A tryptophan at one end of a largely hydrophobic patch was the landmark of this site on a glutathione S-transferase from the grass family (Poaceae). The binder was a helical minibinder of 67 residues.

Target sequence: MAGEINEVKLLGMWASPYMARVKLALHIKDVSYEYVEEDLTNKSELLLRSNPVRNMVPVLIHDGKPICEPQVIIQYIDEAFAPAGKALLPADLYERAVARFWAAYIDDKVLPPWEMILKAKTDEERAEWAKQTFGAMDALEDGFRKCSMGKGFFGGDDVGYLDVLLGGMVPWLYATDREDLWPQLL

Starting binder: MISVEELKRILRISNALLNGEEVSDEDIEFAIEFYEREEKKEFDDSPYKILFHIFKVIYFVFIAKRR

Predicted starting complex, target first:
């Protein structure tokens, strides 16, 4: 094993839900890693070299090889560290496809209006983005009922792929709290 | 209805756990009591359901599985 070091480095930014979901996936798989905080106003040479197409975090560097894009990274972790921990994506082809549909829905329809809540300059703008976010959450709740099959998680009895994506939202929940926005959201 | 103070505490605990920061035994006990209280409830409010689900993921990954 000495040659299978599994040296894992995560380039991230503390407030990013896209980075936080990678941390959750690594933790679930019991994978040790070095976390490197990037200053997005002064990106490191390592970041620019590791993700030259988009120059964005998160980036997972596994034994010197960079993997980019949040969902690509999590699926890589799920496959590369399969012997440790439980699979995040279901094995059944149809269930796997449904999980990917809702994963795309989260990133396309839930996160963008949520980000706009945090960026909004007026209470009126914030309320409009909150309305859109809550509408998307209603659809996601319906997906949960179908995917969970009466269990506590999208993955059934255990945390699965979609649960990891949602668990990554903690930084934005925390940021929402720090801006005193919870009265508008609840 | 959850109080704003309880919500703030759960969010702080969740964020600390995610970042690998130390969390006091008192805060862990609070999180356990909060989870046990809230998981028994039926929620009508989708934003709170999702918020609680996010917390539940953190709880299960970092607190429940420690045992």
């Amino acid at each position: 094993m000495a040659g299978e070091i599994n040296e894992v480095k995560l380039l991230g930014m503390w407030a990013s839900p896209y980075m936080a979901r990678v941390k959750l996936a690594l933790h679930i798989k019991d994978v040790s890693y070095e976390y490197v905080e990037e200053d997005l106003t002064n990106k490191s040479e390592l970041l620019l070299r590791s993700n030259p197409v988009r120059n964005m975090v998160p980036v997972l560097i596994h034994d010197g090889k960079p993997i980019c894009e949040p969902q690509v990274i999590i699926q890589y972790i799920d496959e590369a560290f399969a012997p440790a921990g439980k699979a995040l994506l279901p094995a059944d082809l149809y269930e796997r496809a449904v999980a990917r549909f809702w994963a795309a829905y989260i990133d396309d329809k839930v996160l963008p209006p949520w980000e706009m809540i945090l960026k909004a300059k007026t209470d009126e703008e914030r309320a409009e983005w909150a309305k859109q976010t809550f509408g998307a959450m209603d659809a996601l709740e319906d997906g949960f009922r179908k995917c969970s099959m009466g269990k506590g998680f999208f993955g059934g009895d255990d945390v699965g792929y979609l649960d990891v994506l949602l668990g990554g939202m903690v930084p934005w929940l925390y940021a929402t709290d720090r801006e005193d926005l919870w009265p508008q959201l609840l | 209805m959850i109080s704003v103070e309880e919500l703030k505490r759960i969010l702080r605990i969740s964020n600390a756990l995610l970042n690998g920061e130390e969390v006091s035994d008192e805060d862990i006990e609070f999180a356990i009591e909060f989870y046990e209280r809230e998981e028994k409830k039926e929620f009508d409010d989708s934003p709170y359901k999702i918020l609680f689900h996010i917390f539940k993921v953190i709880y299960f990954v970092f607190i429940a599985k420690r045992r």

Every structure and outcome here came from computation, and nothing was measured in an assay. Binder residues go by position, while names such as W182, that tryptophan, always belong to the target.

Binder helix 1 initially ran from W182 past V170 to K23, and helix 3 from F134 past F153 to H27. Each step mutated the parent sequence, meaning the best design so far.

## Step 1: positions 14 and 49

With S to T at position 14 and K to A at position 49, predicted binding was on par with the parent sequence, which was kept. Threonine rested against V170 as serine had. Alanine gave up the salt bridge to E141, suggesting that this charge pair was dispensable.

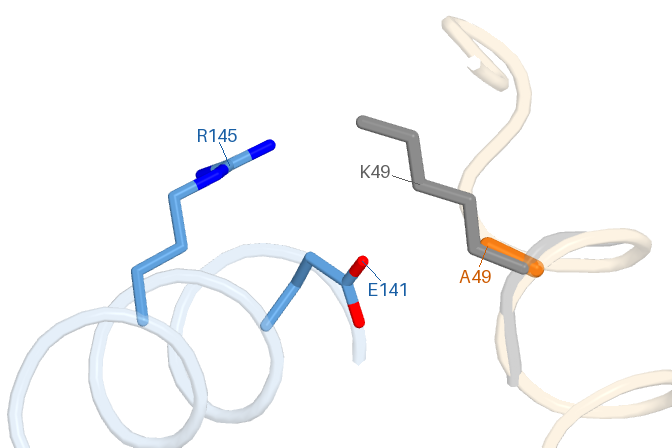
K to A at position 49 near E141 and R145, with the old side chain gray, the new one orange and target residues blue. Each close-up shows one of several predicted models, with close polar atoms joined by dashes; the text follows the consensus of the predictions, so the two can differ.

## Step 2: positions 54 and 62

Carrying I to H at position 54 and F to I at position 62, the binder was predicted to bind worse. Isoleucine at 54 had nestled among L166, G167, M169 and L173. Histidine instead hydrogen-bonded to the G167 backbone, and the binder shifted. A polar ring probably suited this greasy spot poorly, although position 62 also lost L24.

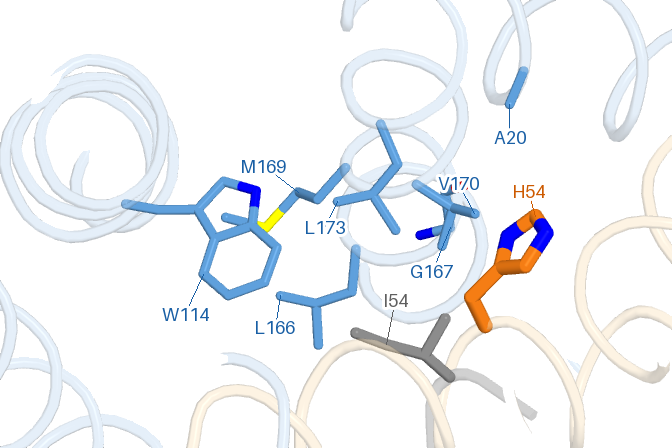
I to H at position 54 amid L166, G167, M169 and L173.

## Step 3: positions 12 and 18

R to I at position 12 and L to Y at position 18 were together predicted to reduce affinity. Arginine had only grazed Y174, and isoleucine found no lasting partner. Tyrosine kept A20 and reached K23 but lost leucine's contacts with L24, V170 and P171. Either mutation could have been responsible.

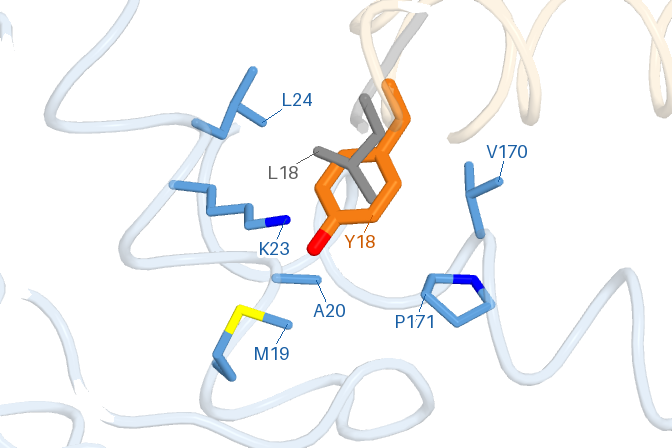
L to Y at position 18 near A20, K23, L24 and V170.

## Step 4: positions 14 and 49

For the variant with S to R at position 14 and K to E at position 49, modelled binding was far worse. Arginine left V170 to hydrogen-bond with the backbone of G167, G168 and M169, and the binder moved. Glutamate placed a negative charge beside E141. Since threonine and alanine had been tolerated here, crowding, repulsion or both seemed likely.

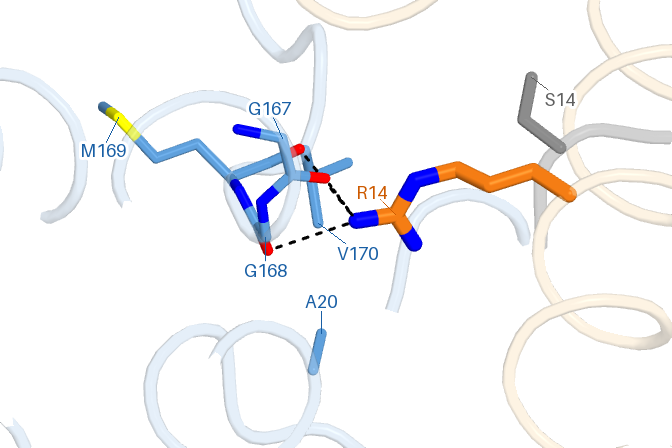
S to R at position 14 beside G167, G168, M169 and V170.

## Step 5: positions 18 and 47

After L to I at position 18 and P to F at position 47, the binder showed a predicted gain in affinity and became the parent sequence. Proline had touched only F134, whereas phenylalanine also reached W114, M137 and W182. Isoleucine kept V170 and added K23 but lost A20, L24 and P171. Filling the aromatic pocket was the likelier benefit, though neither mutation was tested alone.

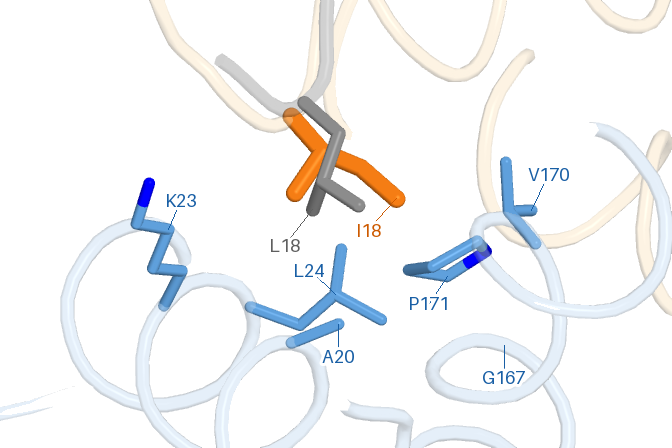
L to I at position 18 near K23, L24, V170 and P171.

## Step 6: positions 2 and 15

Computed binding after I to L at position 2 and N to M at position 15 matched the parent sequence, which stayed. Position 2 lost a marginal contact with L186. Methionine extended beyond asparagine's partner Y174 to W14, V170 and P171, but contacts with W114 and W182 slipped elsewhere, perhaps offsetting this.

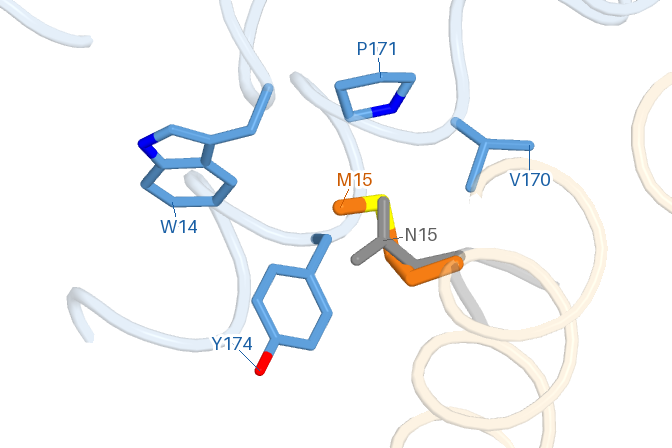
N to M at position 15 beside W14, V170, P171 and Y174.

## Step 7: positions 50 and 60

Carrying I to F at position 50 and F to A at position 60, the binder was expected to bind like the unchanged parent sequence. The new ring kept M137 and L140, trading E141 for V110, L166 and M169. Alanine still touched F153. Either both positions tolerated a size change, or a gain masked a loss.

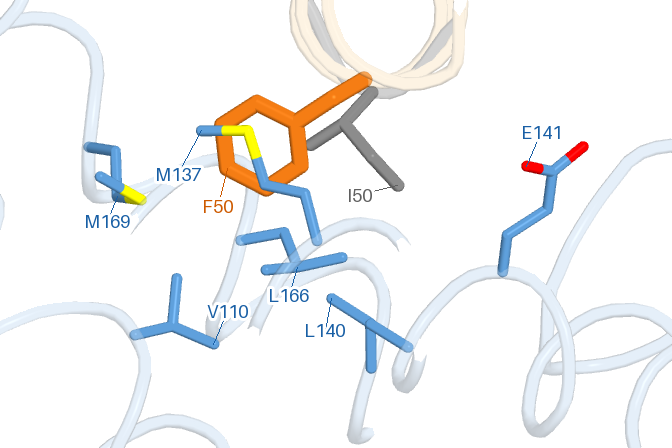
I to F at position 50 among V110, M137, L140, L166 and M169.

## Step 8: positions 47 and 60

F to H at position 47 and F to L at position 60 were predicted to lower affinity. Histidine kept F134 and hydrogen-bonded to D138, but let go of W114, M137 and W182. Leucine preserved the F153 contact. This pointed to position 47, where a hydrogen bond apparently could not replace hydrophobic burial.

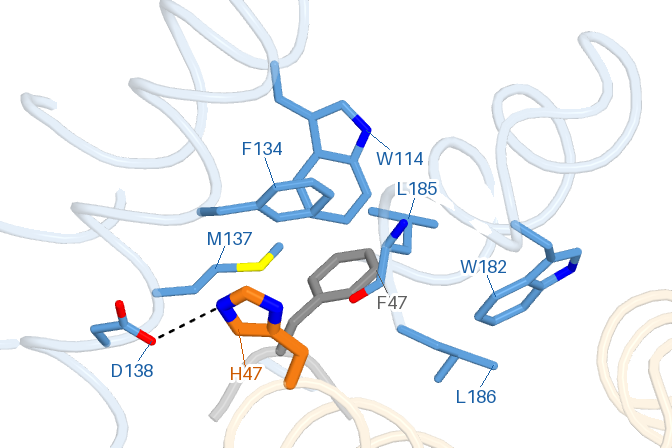
F to H at position 47 near W114, F134, M137, D138 and W182.

## Step 9: positions 18 and 62

With I to Y at position 18 and F to A at position 62, the modelled interface bound no differently, so the parent sequence stood. Tyrosine lost V170 but kept K23 and added A20, L24 and P171. Alanine abandoned L24 and H27. Tyrosine was therefore tolerable in this setting, and the ring at 62 seemed nonessential.

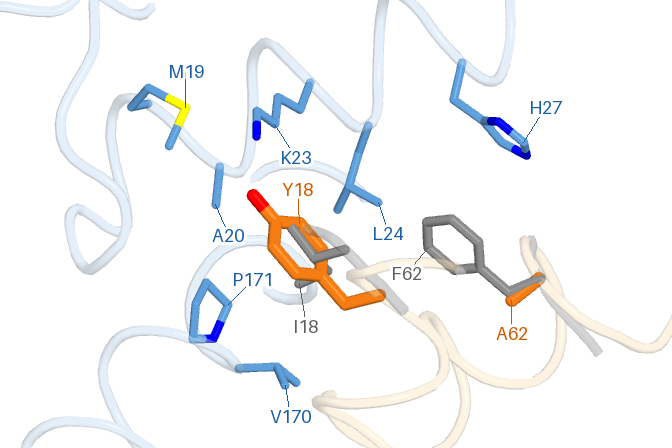
I to Y at position 18 and F to A at position 62 near K23, L24, H27 and P171.

## Step 10: positions 15 and 56

After N to M at position 15 and K to H at position 56, predicted affinity was level with the parent sequence, and neither was kept. Methionine again added V170 and P171 without evident benefit. Histidine stayed against G152 and F153 but lacked lysine's hydrogen bond to the G152 backbone, which may have mattered little.

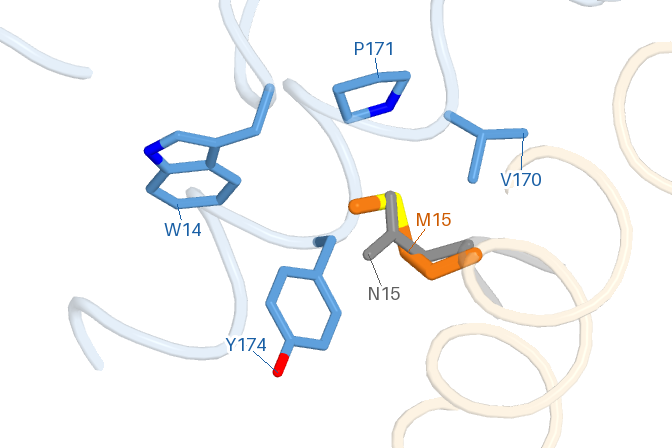
N to M at position 15 near V170, P171 and Y174.

## Step 11: positions 8 and 51

Binding after K to N at position 8 and L to F at position 51 was computed to be comparable, leaving the parent sequence in place. Asparagine exchanged a salt bridge to D180 for a hydrogen bond to D177. Phenylalanine lost W182 and only brushed L173. The contacts did not explain why that loss went unpunished.

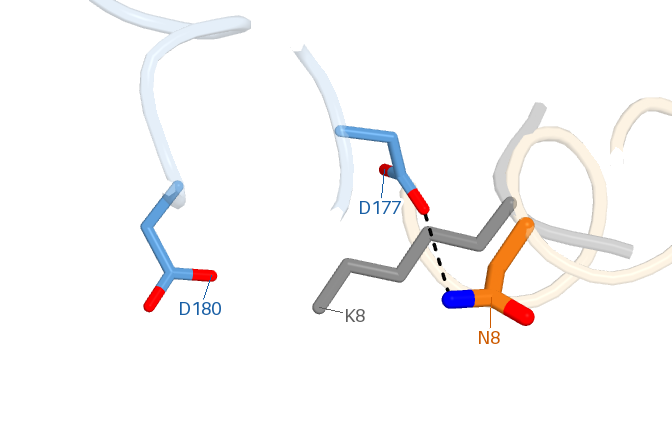
K to N at position 8 beside D177 and D180.

## Step 12: positions 50 and 53

Carrying I to M at position 50 and H to F at position 53, the binder was predicted to bind as before, and the parent sequence remained. Methionine kept M137 but lost L140 and E141. Phenylalanine retained F144, F153 and F154, swapping the D163 hydrogen bond for contact with L166. Either ring appeared to suit this aromatic cluster.

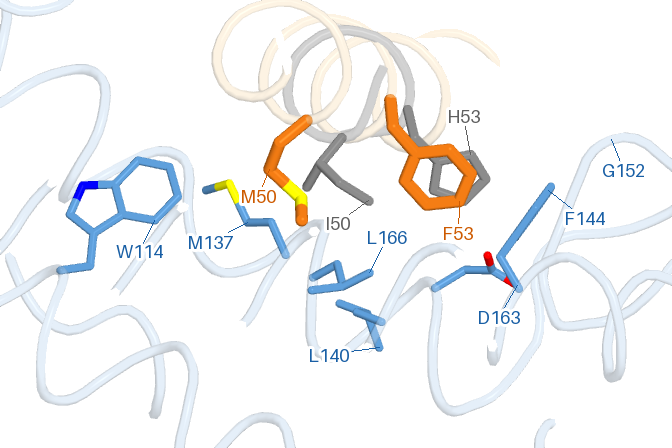
H to F at position 53 and I to M at position 50 near M137, F144, D163 and L166.

## Step 13: positions 46 and 55

S to R at position 46 and F to Y at position 55 were predicted to enhance affinity, and both entered the parent sequence. Serine had hydrogen-bonded to D138, whereas arginine formed a salt bridge with it and lay against F134. Neither residue at 55 made steady target contact. Arginine was thus the plausible contributor, although helix 1 also gained contacts, including a salt bridge from position 8 to E179.

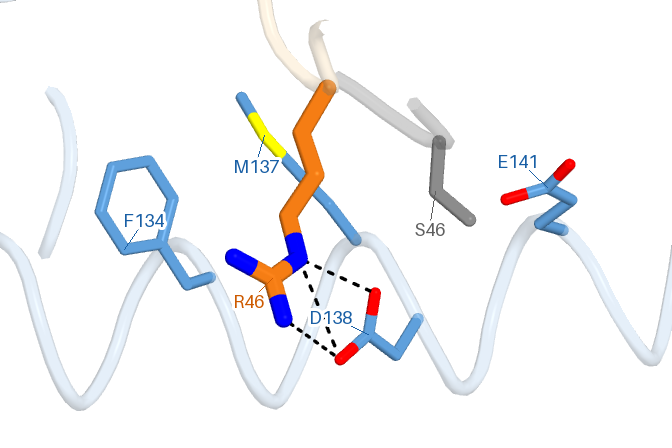
S to R at position 46 beside F134, D138 and E141.

## Step 14: positions 8 and 18

For the variant with K to Y at position 8 and I to W at position 18, predicted binding was far worse. Tyrosine surrendered the E179 salt bridge and leaned on D177 and W182. Tryptophan kept K23 and V170, lost P171 and pushed toward A20, L24, G167 and G168. It may have exceeded the room that tyrosine found in step 9, but position 8 could have shared the blame.

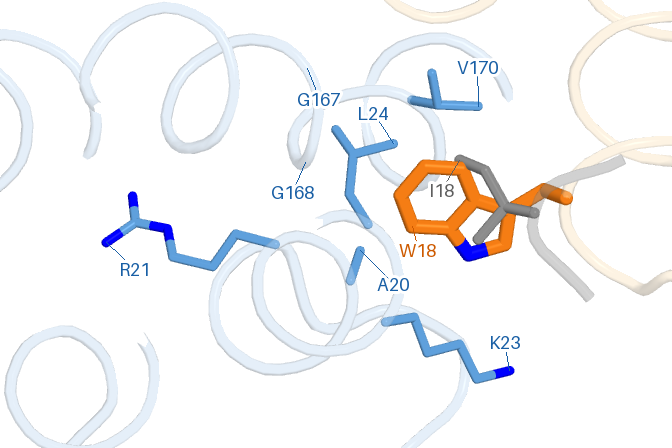
I to W at position 18 among A20, K23, L24, G167, G168 and V170.

## Step 15: positions 15 and 45

After N to L at position 15 and D to S at position 45, predicted affinity stayed about the same, and neither was adopted. Leucine added P171 to the Y174 contact, while serine kept L186 and hydrogen-bonded to the L185 backbone. Once again, a greasier position 15 brought no evident reward.

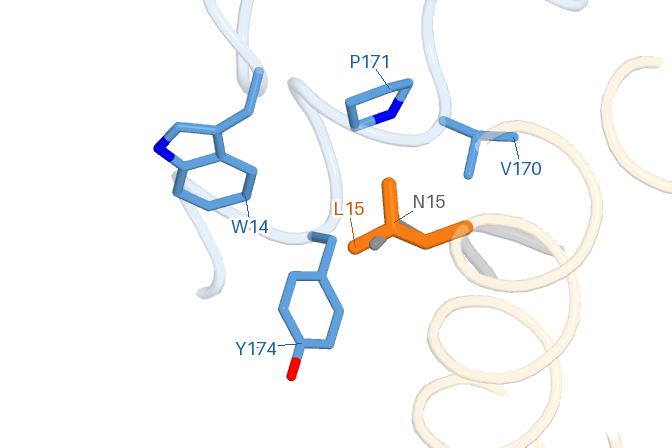
N to L at position 15 beside P171 and Y174.

## What the predictions favored

The best design came from step 13 and was predicted to bind far better than the start, with a confidently modelled interface. It carried L to I at position 18, S to R at 46, P to F at 47 and F to Y at 55.

Final binder: MISVEELKRILRISNALINGEEVSDEDIEFAIEFYEREEKKEFDDRFYKILFHIYKVIYFVFIAKRR

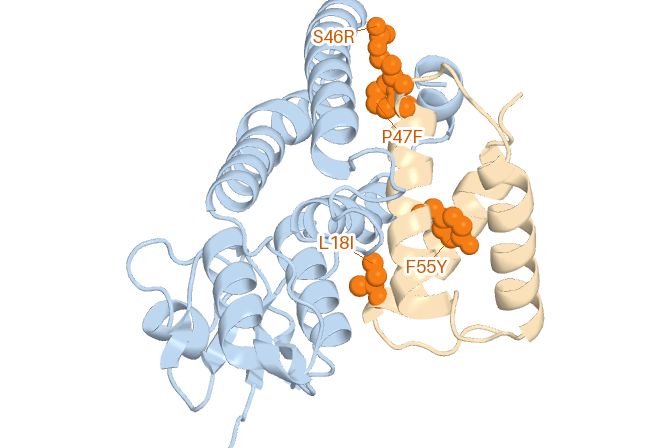
The whole final complex, with the target pale blue, the binder pale orange and side chains differing from the start as orange spheres.

Because mutations came in pairs, these preferences remained inferences. The predictions favored phenylalanine at position 47, against W114, F134 and M137, with arginine at 46 pairing with D138. They also favored isoleucine at 54 against L166 and M169, a small residue at 14 against V170, and isoleucine at 18, where tyrosine was tolerated in only one of two settings. Nonpolar residues at 11, 57, 58 and 61 supported the interface but went untested.

Position 50 accepted several hydrophobic side chains, 53 took either ring tried, and 15, 56, 60 and 62 appeared forgiving. The predictions argued against histidine at 47 or 54, arginine at 14 paired with glutamate at 49, and tryptophan at 18 paired with tyrosine at 8.